# Recognition of bacterial ferredoxin III by a helical minibinder

The site on bacterial ferredoxin III posed a problem of mixed chemistry. Arginines and lysines lay among valines, an isoleucine, a tryptophan and stretches of loop backbone, so a partner had to accommodate positive charge, nonpolar surface and hydrogen-bonding groups side by side. The binder was a 63-residue protein of three helices. All structures and changes in binding described here came from computation, not from measurement.

Target sequence: MAEFVTGTTRGGAAWTPKFVESIDQKMCIGCGRCFKVCGRDVLELIGITEDGDIVDAFDDEAEKKVMSVKNAGNCIGCESCGKVCSKNCITHLPQAA

Starting binder: SDLEEKFIDLKGEVNKLAMEKDKPELAYEAALLFVKGMDTGKKEEYFKKGIDMAEEILKELQQ

Backbone model:
């Protein structure tokens, strides 16, 4: 019995998708590579103020920019965002079948 | 590095168009090749294959 959701590529290869769970924003440097490689509107860059408030990434009050999960439901479980992250910020988990 | 950045760009474009066209199955193989290249360190082998596949998939999705 399959414990987790599985998929098949166009070429017939089997795999177990691991979906985005969380992003360690303390480690994130805001480089945007994960956003670029994803393309599915799963992630968005946000701004964090000195006081810890969330603002637009380009707001003048933003002290730093970090990646956040926007539309987790768009995730296909490919883990590419995790592979491009030099700071290992992104956690992925398989989904129970 | 140029190969990696090219594949990152193409993979993102494939994923976007595959979602817009409701054909997510077309995104999985390129993703597998990207992850394989990153995990094994055999980037020239896997990224070249992945780029070729992504370009073919983009032709298919853009029709």
């Amino acid at each position: 019995m399959a414990e987790f959701v599985t998929g098949t590529t166009r070429g017939g290869a089997a795999w177990t998708p691991k979906f985005v769970e969380s992003i360690d924003q303390k480690m994130c440097i805001g480089c945007g590579r994960c956003f670029k490689v994803c393309g599915r509107d799963v992630l968005e860059l946000i701004g964090i103020t000195e006081d810890g408030d969330i603002v637009d990434a380009f707001d003048d009050e933003a002290e730093k920019k970090v990646m956040s999960v926007k539309n987790a439901g768009n995730c296909i479980g490919c883990e590419s965002c995790g592979k491009v992250c030099s700071k290992n910020c992104i956690t992925h988990l398989p989904q129970a079948a | 590095s140029d190969l990696e950045e090219k594949f990152i760009d193409l993979k993102g474009e494939v994923n976007k168009l595959a979602m817009e066209k409701d054909k997510p199955e077309l995104a999985y193989e390129a993703a597998l090749l990207f992850v394989k290249g990153m995990d094994t360190g055999k980037k020239e082998e896997y990224f070249k294959k992945g780029i070729d596949m992504a370009e073919e998939i983009l032709k298919e999705l853009q029709q």

At the start, the binder's first helix lay along target Arg33, Lys36, Val37 and Arg40. Its second ran from the target's Thr9–Gly11 segment past Trp15 and Cys78 to Lys83, and its third reached Arg10. Each design was made from the best design so far and compared with it. Mutated positions always belong to the binder.

1. With aspartate in place of Glu25 and tryptophan in place of Glu60, the design scored about level with the starting binder, which was retained. Glu25, in the second helix, had grazed target Arg10, and Glu60, in the third, had formed a salt bridge with it. Neither replacement kept a steady contact, suggesting that this bridge was dispensable.

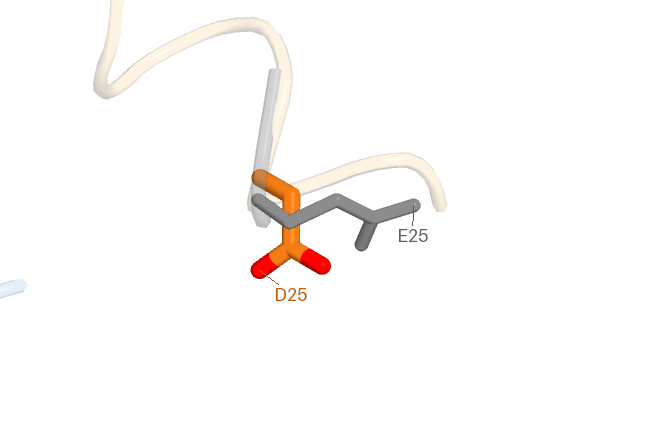
Aspartate in place of Glu25, with the old side chain gray and the new one orange; target residues, blue in these close-ups, are too distant to appear here. In every panel, a dashed line is a polar contact in that particular model; the text counts only contacts that most of the models share.

2. Lysine in place of Met19, in the first helix, was predicted to be tolerated, without gain, and was not kept. Both side chains rested against target Arg40 and Asn74. Lysine's long hydrocarbon stem could plausibly stand in for methionine.

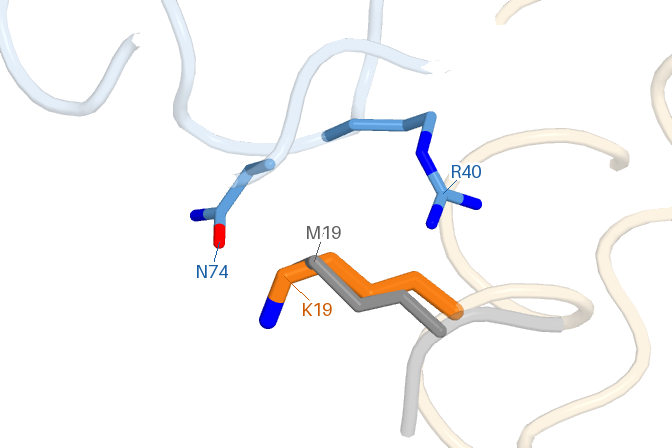
Lysine in place of Met19, with target Arg40 and Asn74.

3. Tyrosine in place of Ala31, methionine in place of Leu32 and tyrosine in place of Glu60 were together predicted to impair binding severely. The rejected design could not be placed reliably on the target. Ala31 had touched target Cys78, Leu32 had met Trp15, and Glu60 had paired with Arg10. An aromatic ring may have overfilled the alanine's space, although no mutation was tested alone.

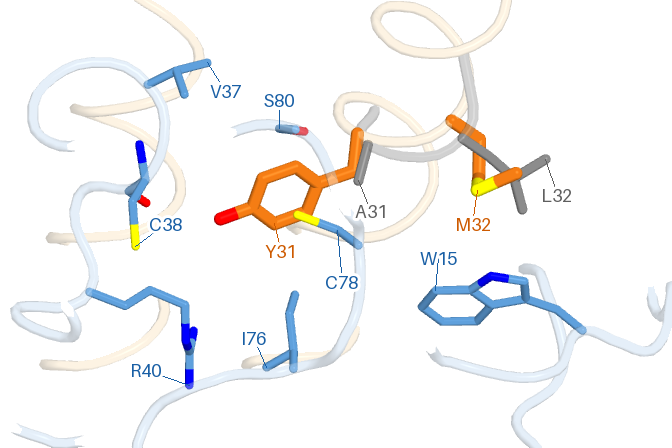
Tyrosine in place of Ala31 and methionine in place of Leu32, with target residues including Trp15, Ile76 and Cys78.

4. A design with glutamine in place of Glu25, aspartate in place of Glu29 and valine in place of Ala31 scored far below the starting binder and was dropped. Gln25 made no lasting contact. Asp29 formed a salt bridge with target Arg10 but lacked the glutamate's hydrogen bonds to Thr9 and the Gly11 backbone. Val31 still touched Cys78, and binder Lys16 gained contact with Gly39. Crowding by the branched valine was a possible, unproven cause.

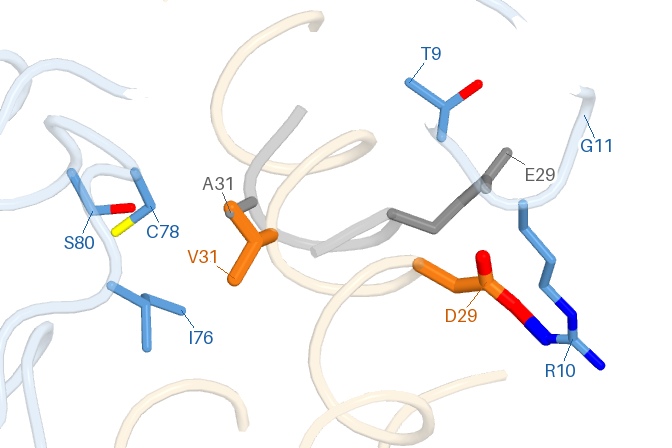
Aspartate in place of Glu29 and valine in place of Ala31, with target residues including Thr9, Arg10, Gly11 and Cys78.

5. Aspartate in place of Glu29, leucine in place of Met38 and asparagine in place of Asp39 were predicted to be highly damaging and were discarded. No dependable arrangement of the complex emerged. Met38 had lain against target Lys83 while Asp39 paired with its charge, and Glu29 had bonded to Thr9 and Gly11. Disturbing both ends of the second helix's contact surface may have been too much.

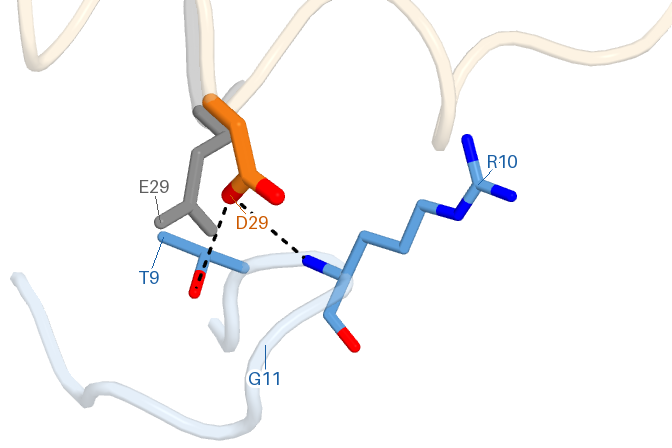
Aspartate in place of Glu29, with target Thr9, Arg10 and Gly11.

6. With alanine in place of both Glu25 and Tyr28, the binder was predicted to bind better and became the best design so far. Tyr28 had spanned target Thr9, Trp15 and Ile76, whereas Ala28 touched only Trp15. Ala25 brushed Thr8 and Thr9 as well as Arg10. Smaller side chains perhaps let the second helix settle against this segment, but the two contributions could not be separated.

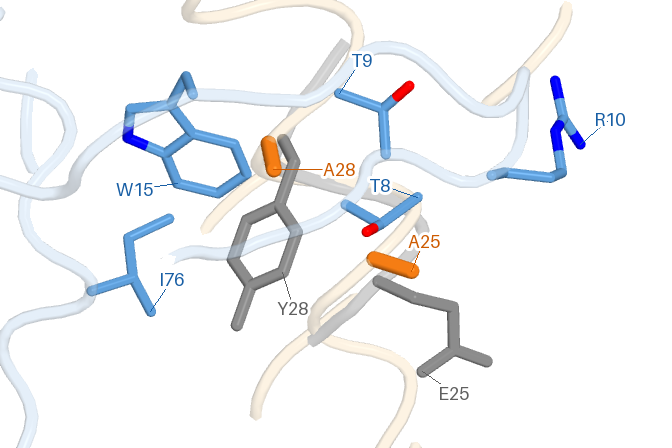
Alanine in place of Tyr28 and Glu25, with target Thr8, Thr9, Arg10, Trp15 and Ile76.

7. Serine in place of Ala31 was predicted to improve binding and was carried forward. Like alanine, it sat against target Cys78. Elsewhere, binder Lys16 gained a backbone-to-backbone hydrogen bond with Gly39, and Glu29 lost a salt bridge to Arg10 present in design 6. Serine adds polarity with little bulk, but no hydrogen bond from its hydroxyl to the target appeared, so the contacts did not clearly explain the gain.

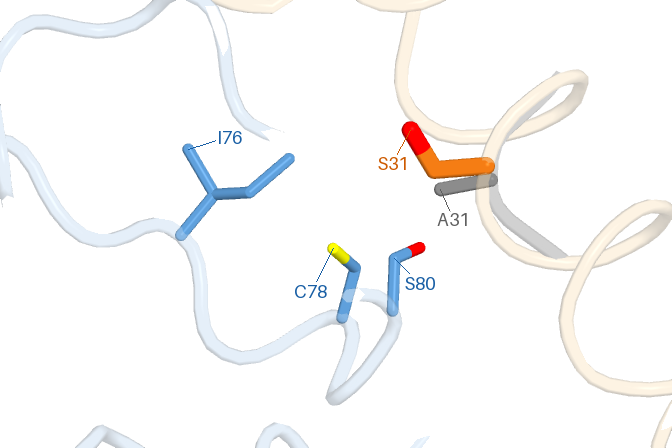
Serine in place of Ala31, with target Ile76, Cys78 and Ser80.

8. Aspartate in place of Glu29 and methionine in place of Leu32 left predicted binding about unchanged and were not adopted. Asp29 kept the contact with target Thr9 and the hydrogen bond to the Gly11 backbone, and also bonded to Thr9. Met32 reached beyond Trp15 to Thr9 and Ala13. Their acceptance here, albeit in a changed binder, pointed toward the other mutations as the trouble in designs 3 to 5.

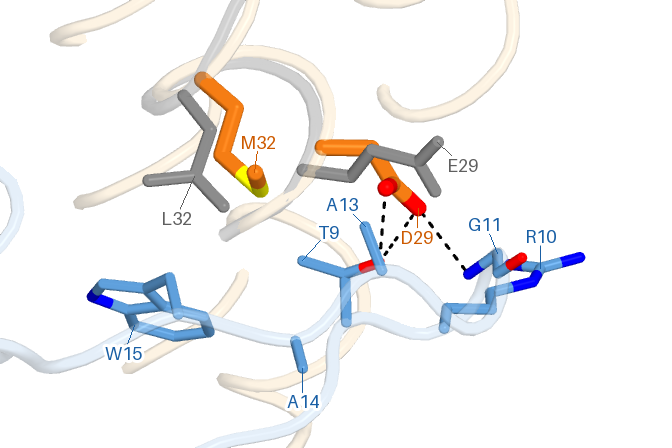
Methionine in place of Leu32 and aspartate in place of Glu29, with target residues including Thr9, Gly11, Ala13 and Trp15.

9. Lysine in place of Met19, now made in design 7, scored about the same as that parent and was set aside. Contacts with target Arg40 and Asn74 again persisted. Binder Lys16 exchanged its backbone bond to Gly39 for simple contact, evidently at little cost.

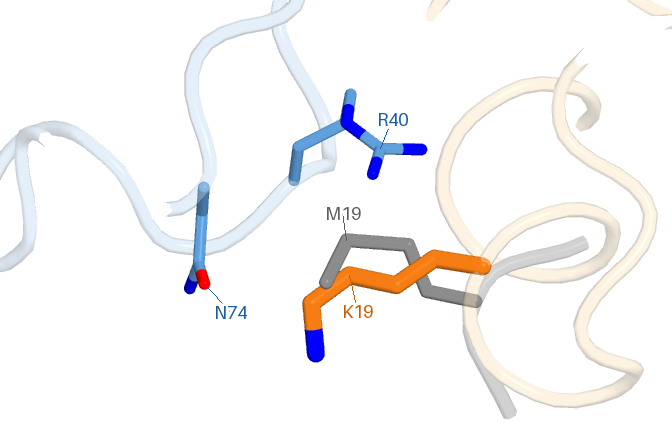
Lysine in place of Met19, beside target Arg40 and Asn74.

10. Given tyrosine in place of Asn15, isoleucine in place of Met38 and aspartate in place of Glu60, the binder was predicted to bind much worse. Its position on the target was uncertain, and design 7 stood. Asn15, in the first helix, had hydrogen-bonded to the target's Cys38 backbone beside Gly39 and Arg40. Tyrosine may have been too long there, or isoleucine a poor partner for Lys83. Shortening Glu60 seemed less suspect, given design 1.

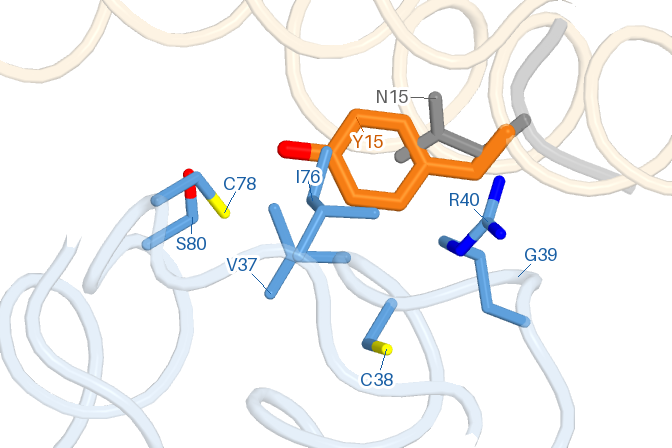
Tyrosine in place of Asn15, with target residues including Cys38, Gly39, Arg40 and Ile76.

11. Lysine in place of Glu29 was by itself predicted to be severely damaging and was rejected. The contact with target Thr9 and the hydrogen bond to Gly11 disappeared, and binder Leu32 lost Trp15. A carboxylate can accept hydrogen bonds from backbone amides, whereas lysine's ammonium group cannot and would also be repelled by Arg10. This offered a likely reason why aspartate had served in design 8.

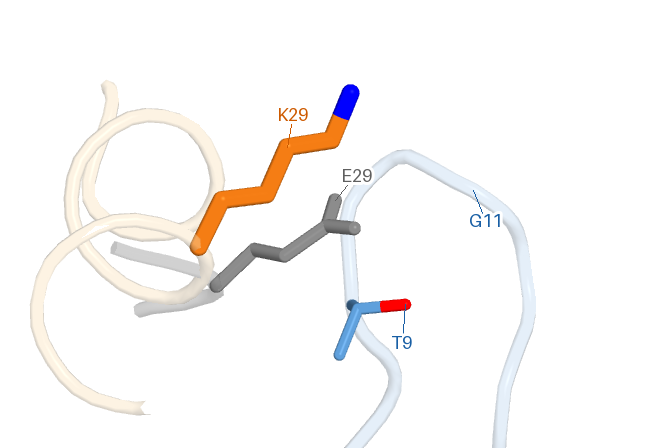
Lysine in place of Glu29, with target Thr9 and Gly11.

12. Asparagine in place of Glu5, glutamine in place of Glu29 and threonine in place of Phe34 scored far below design 7 and were abandoned. In the first helix, Asn5 reduced a salt bridge with target Arg33 to a hydrogen bond. Gln29 held no steady contact, and Thr34 lost the phenyl ring's contacts with Val37, Ser80 and Val84. Binder Ser31 gained a bond to Arg40 while Asp9 parted from Lys36, suggesting that the binder had shifted.

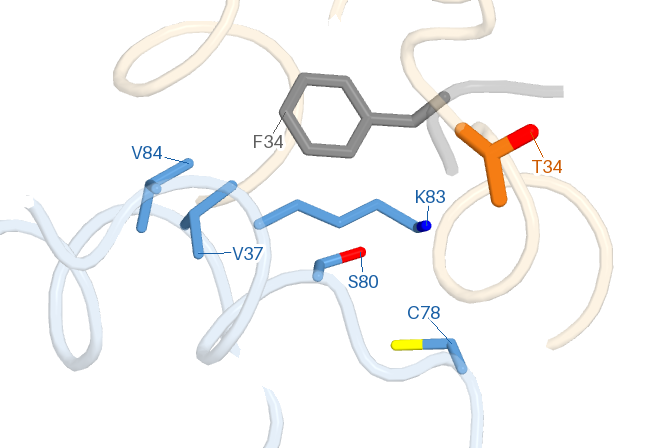
Threonine in place of Phe34, with target residues including Val37, Ser80 and Val84.

13. Alanine in place of Pro24, phenylalanine in place of Glu29 and valine in place of Phe34 were predicted to impair binding greatly and were not retained. No trustworthy placement was found. The backbone of Pro24, early in the second helix, had bonded to target Arg40. As in design 12, the acid at 29 and the ring at 34 were removed together, so the ring's own worth remained unresolved.

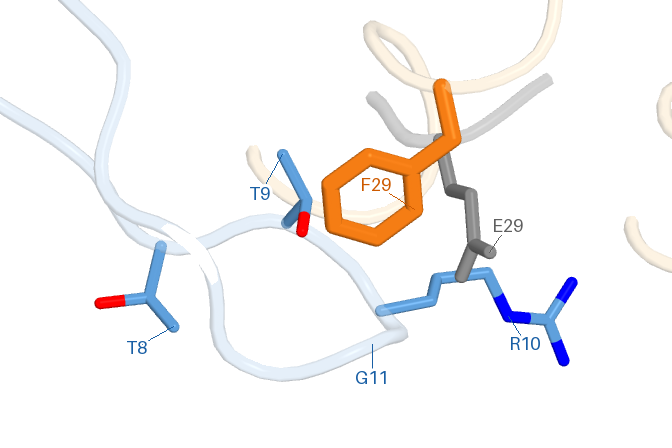
Phenylalanine in place of Glu29, with target Thr8, Thr9, Arg10 and Gly11.

14. Aspartate in place of Glu4 and glutamate in place of Lys16, both in the first helix, were predicted to be neutral, so design 7 remained. The shorter Asp4 lost the salt bridge to target Arg33, perhaps affordably because Glu5 also paired with that arginine. Glu16 preserved the bond to Gly39, which involved only backbone atoms and so could survive a charge reversal.

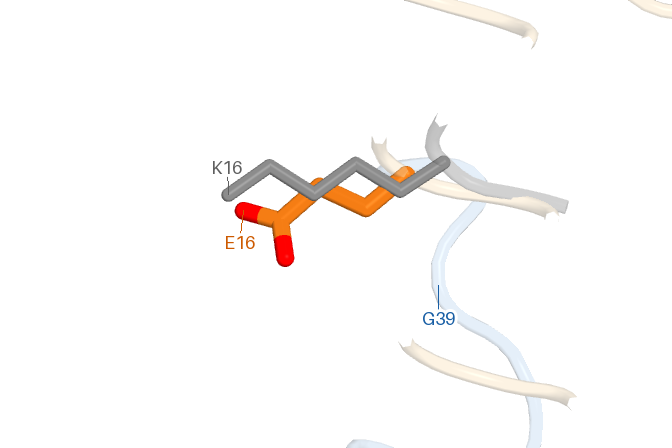
Glutamate in place of Lys16, with target Gly39.

15. With arginine in place of Glu5, glutamine in place of Lys11 and glutamine in place of Leu32, the design was predicted to bind far worse and was discarded. Arg5 lost the pairing with target Arg33, and binder Asp9 lost Lys36. Gln11 still touched Val37 and bonded to Ser80, but gave up the bond to the Val37 backbone. Gln32 remained against Trp15. Charge repulsion at Arg33 and a polar amide against the indole were both plausible costs.

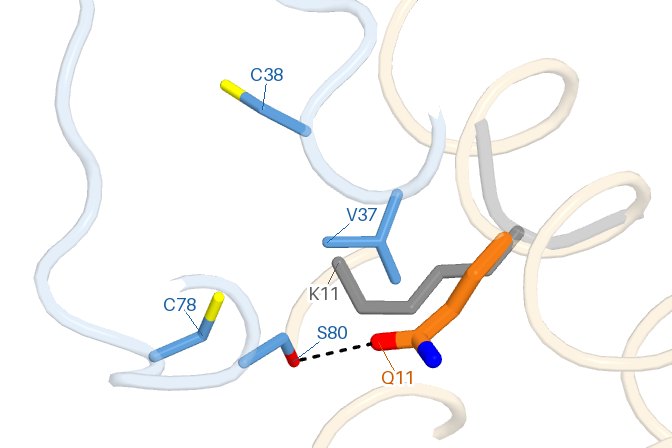
Glutamine in place of Lys11, with target Val37, Cys38, Cys78 and Ser80.

16. Leucine in place of Lys11, histidine in place of Asn15 and serine in place of Leu26 were together predicted to be advantageous, giving a new best design so far. Leu11 kept nonpolar contact with target Val37 without the lysine's hydrogen bonds. His15 gave up the Cys38 bond but reached Ile76 as well as Gly39 and Arg40. Ser26 only skimmed Arg10, where leucine had rested, and binder Ala25 gained a backbone bond to that residue. A better fit of shapes may have outweighed the lost hydrogen bonds, though no single mutation could be credited.

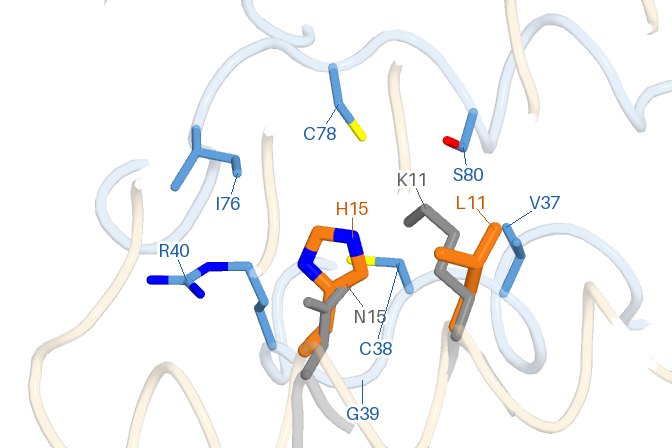
Histidine in place of Asn15 and leucine in place of Lys11, with target residues including Val37, Gly39, Arg40 and Ile76.

17. Threonine in place of Ser26 and leucine in place of Glu60 scored about level with design 16 and were not kept. Thr26 made fuller contact with target Arg10, while Leu60 merely grazed it, and binder Glu29 lost its bond to Gly11. As in design 1, the salt bridge from position 60 appeared expendable.

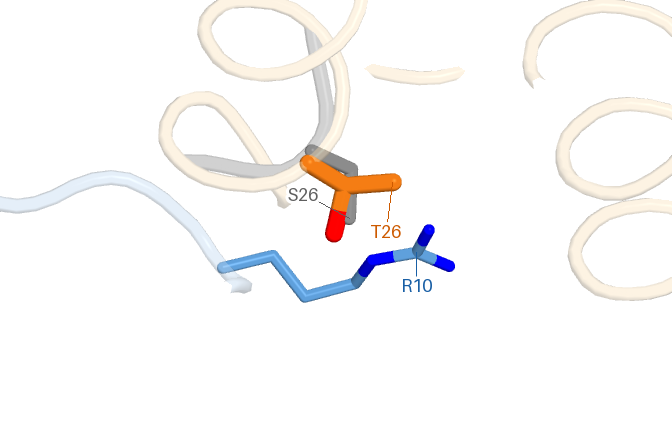
Threonine in place of Ser26, with target Arg10.

Design 16 was the best overall and was predicted to bind far better than the starting binder, with a confidently modelled interface. It carried Leu11, His15, Ala25, Ser26, Ala28 and Ser31.

Final binder: SDLEEKFIDLLGEVHKLAMEKDKPASAAEASLLFVKGMDTGKKEEYFKKGIDMAEEILKELQQ

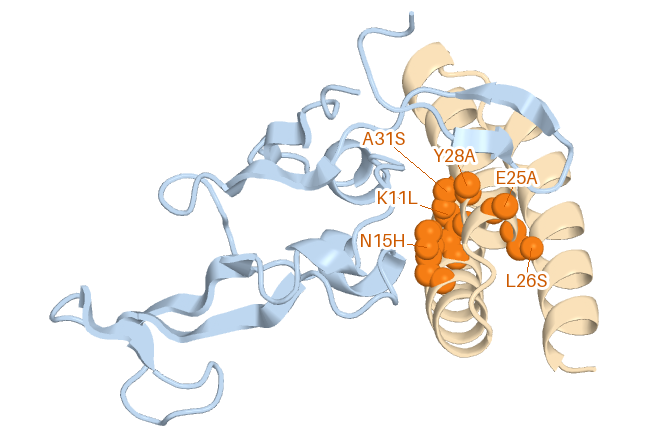
The whole final complex, with the target pale blue, the binder pale orange and the side chains that differ from the start as orange spheres.

Most clearly, the predictions favored an acid at binder position 29, facing the target's Thr9–Gly11 segment. Glutamate served and aspartate could substitute, whereas lysine was damaging. Around it they favored small residues: alanines at 25 and 28 as a pair, and serine at 31 against Cys78. Valine and tyrosine at 31 appeared only in poorly scoring combinations. Leucine or methionine at 32 suited target Trp15.

On the first helix, the predictions favored Leu11 against target Val37 and His15 beside Arg40 and Ile76, introduced together with Ser26. Binder Ile8 and Phe34 supplied nonpolar contact around Val84, and Val35 and Met38 met Lys83. Binder Glu5, Asp9 and Asp39 paired with target Arg33, Lys36 and Lys83, respectively. Every design altering position 5, 34, 38 or 39 scored far lower, though always alongside other mutations. Positions 4, 16, 19 and 60 accepted the changes made in level-scoring designs. On this evidence, the things to avoid were positive charge at 29 and, less certainly, bulk at 31, loss of the acid at 5 and a small side chain at 34.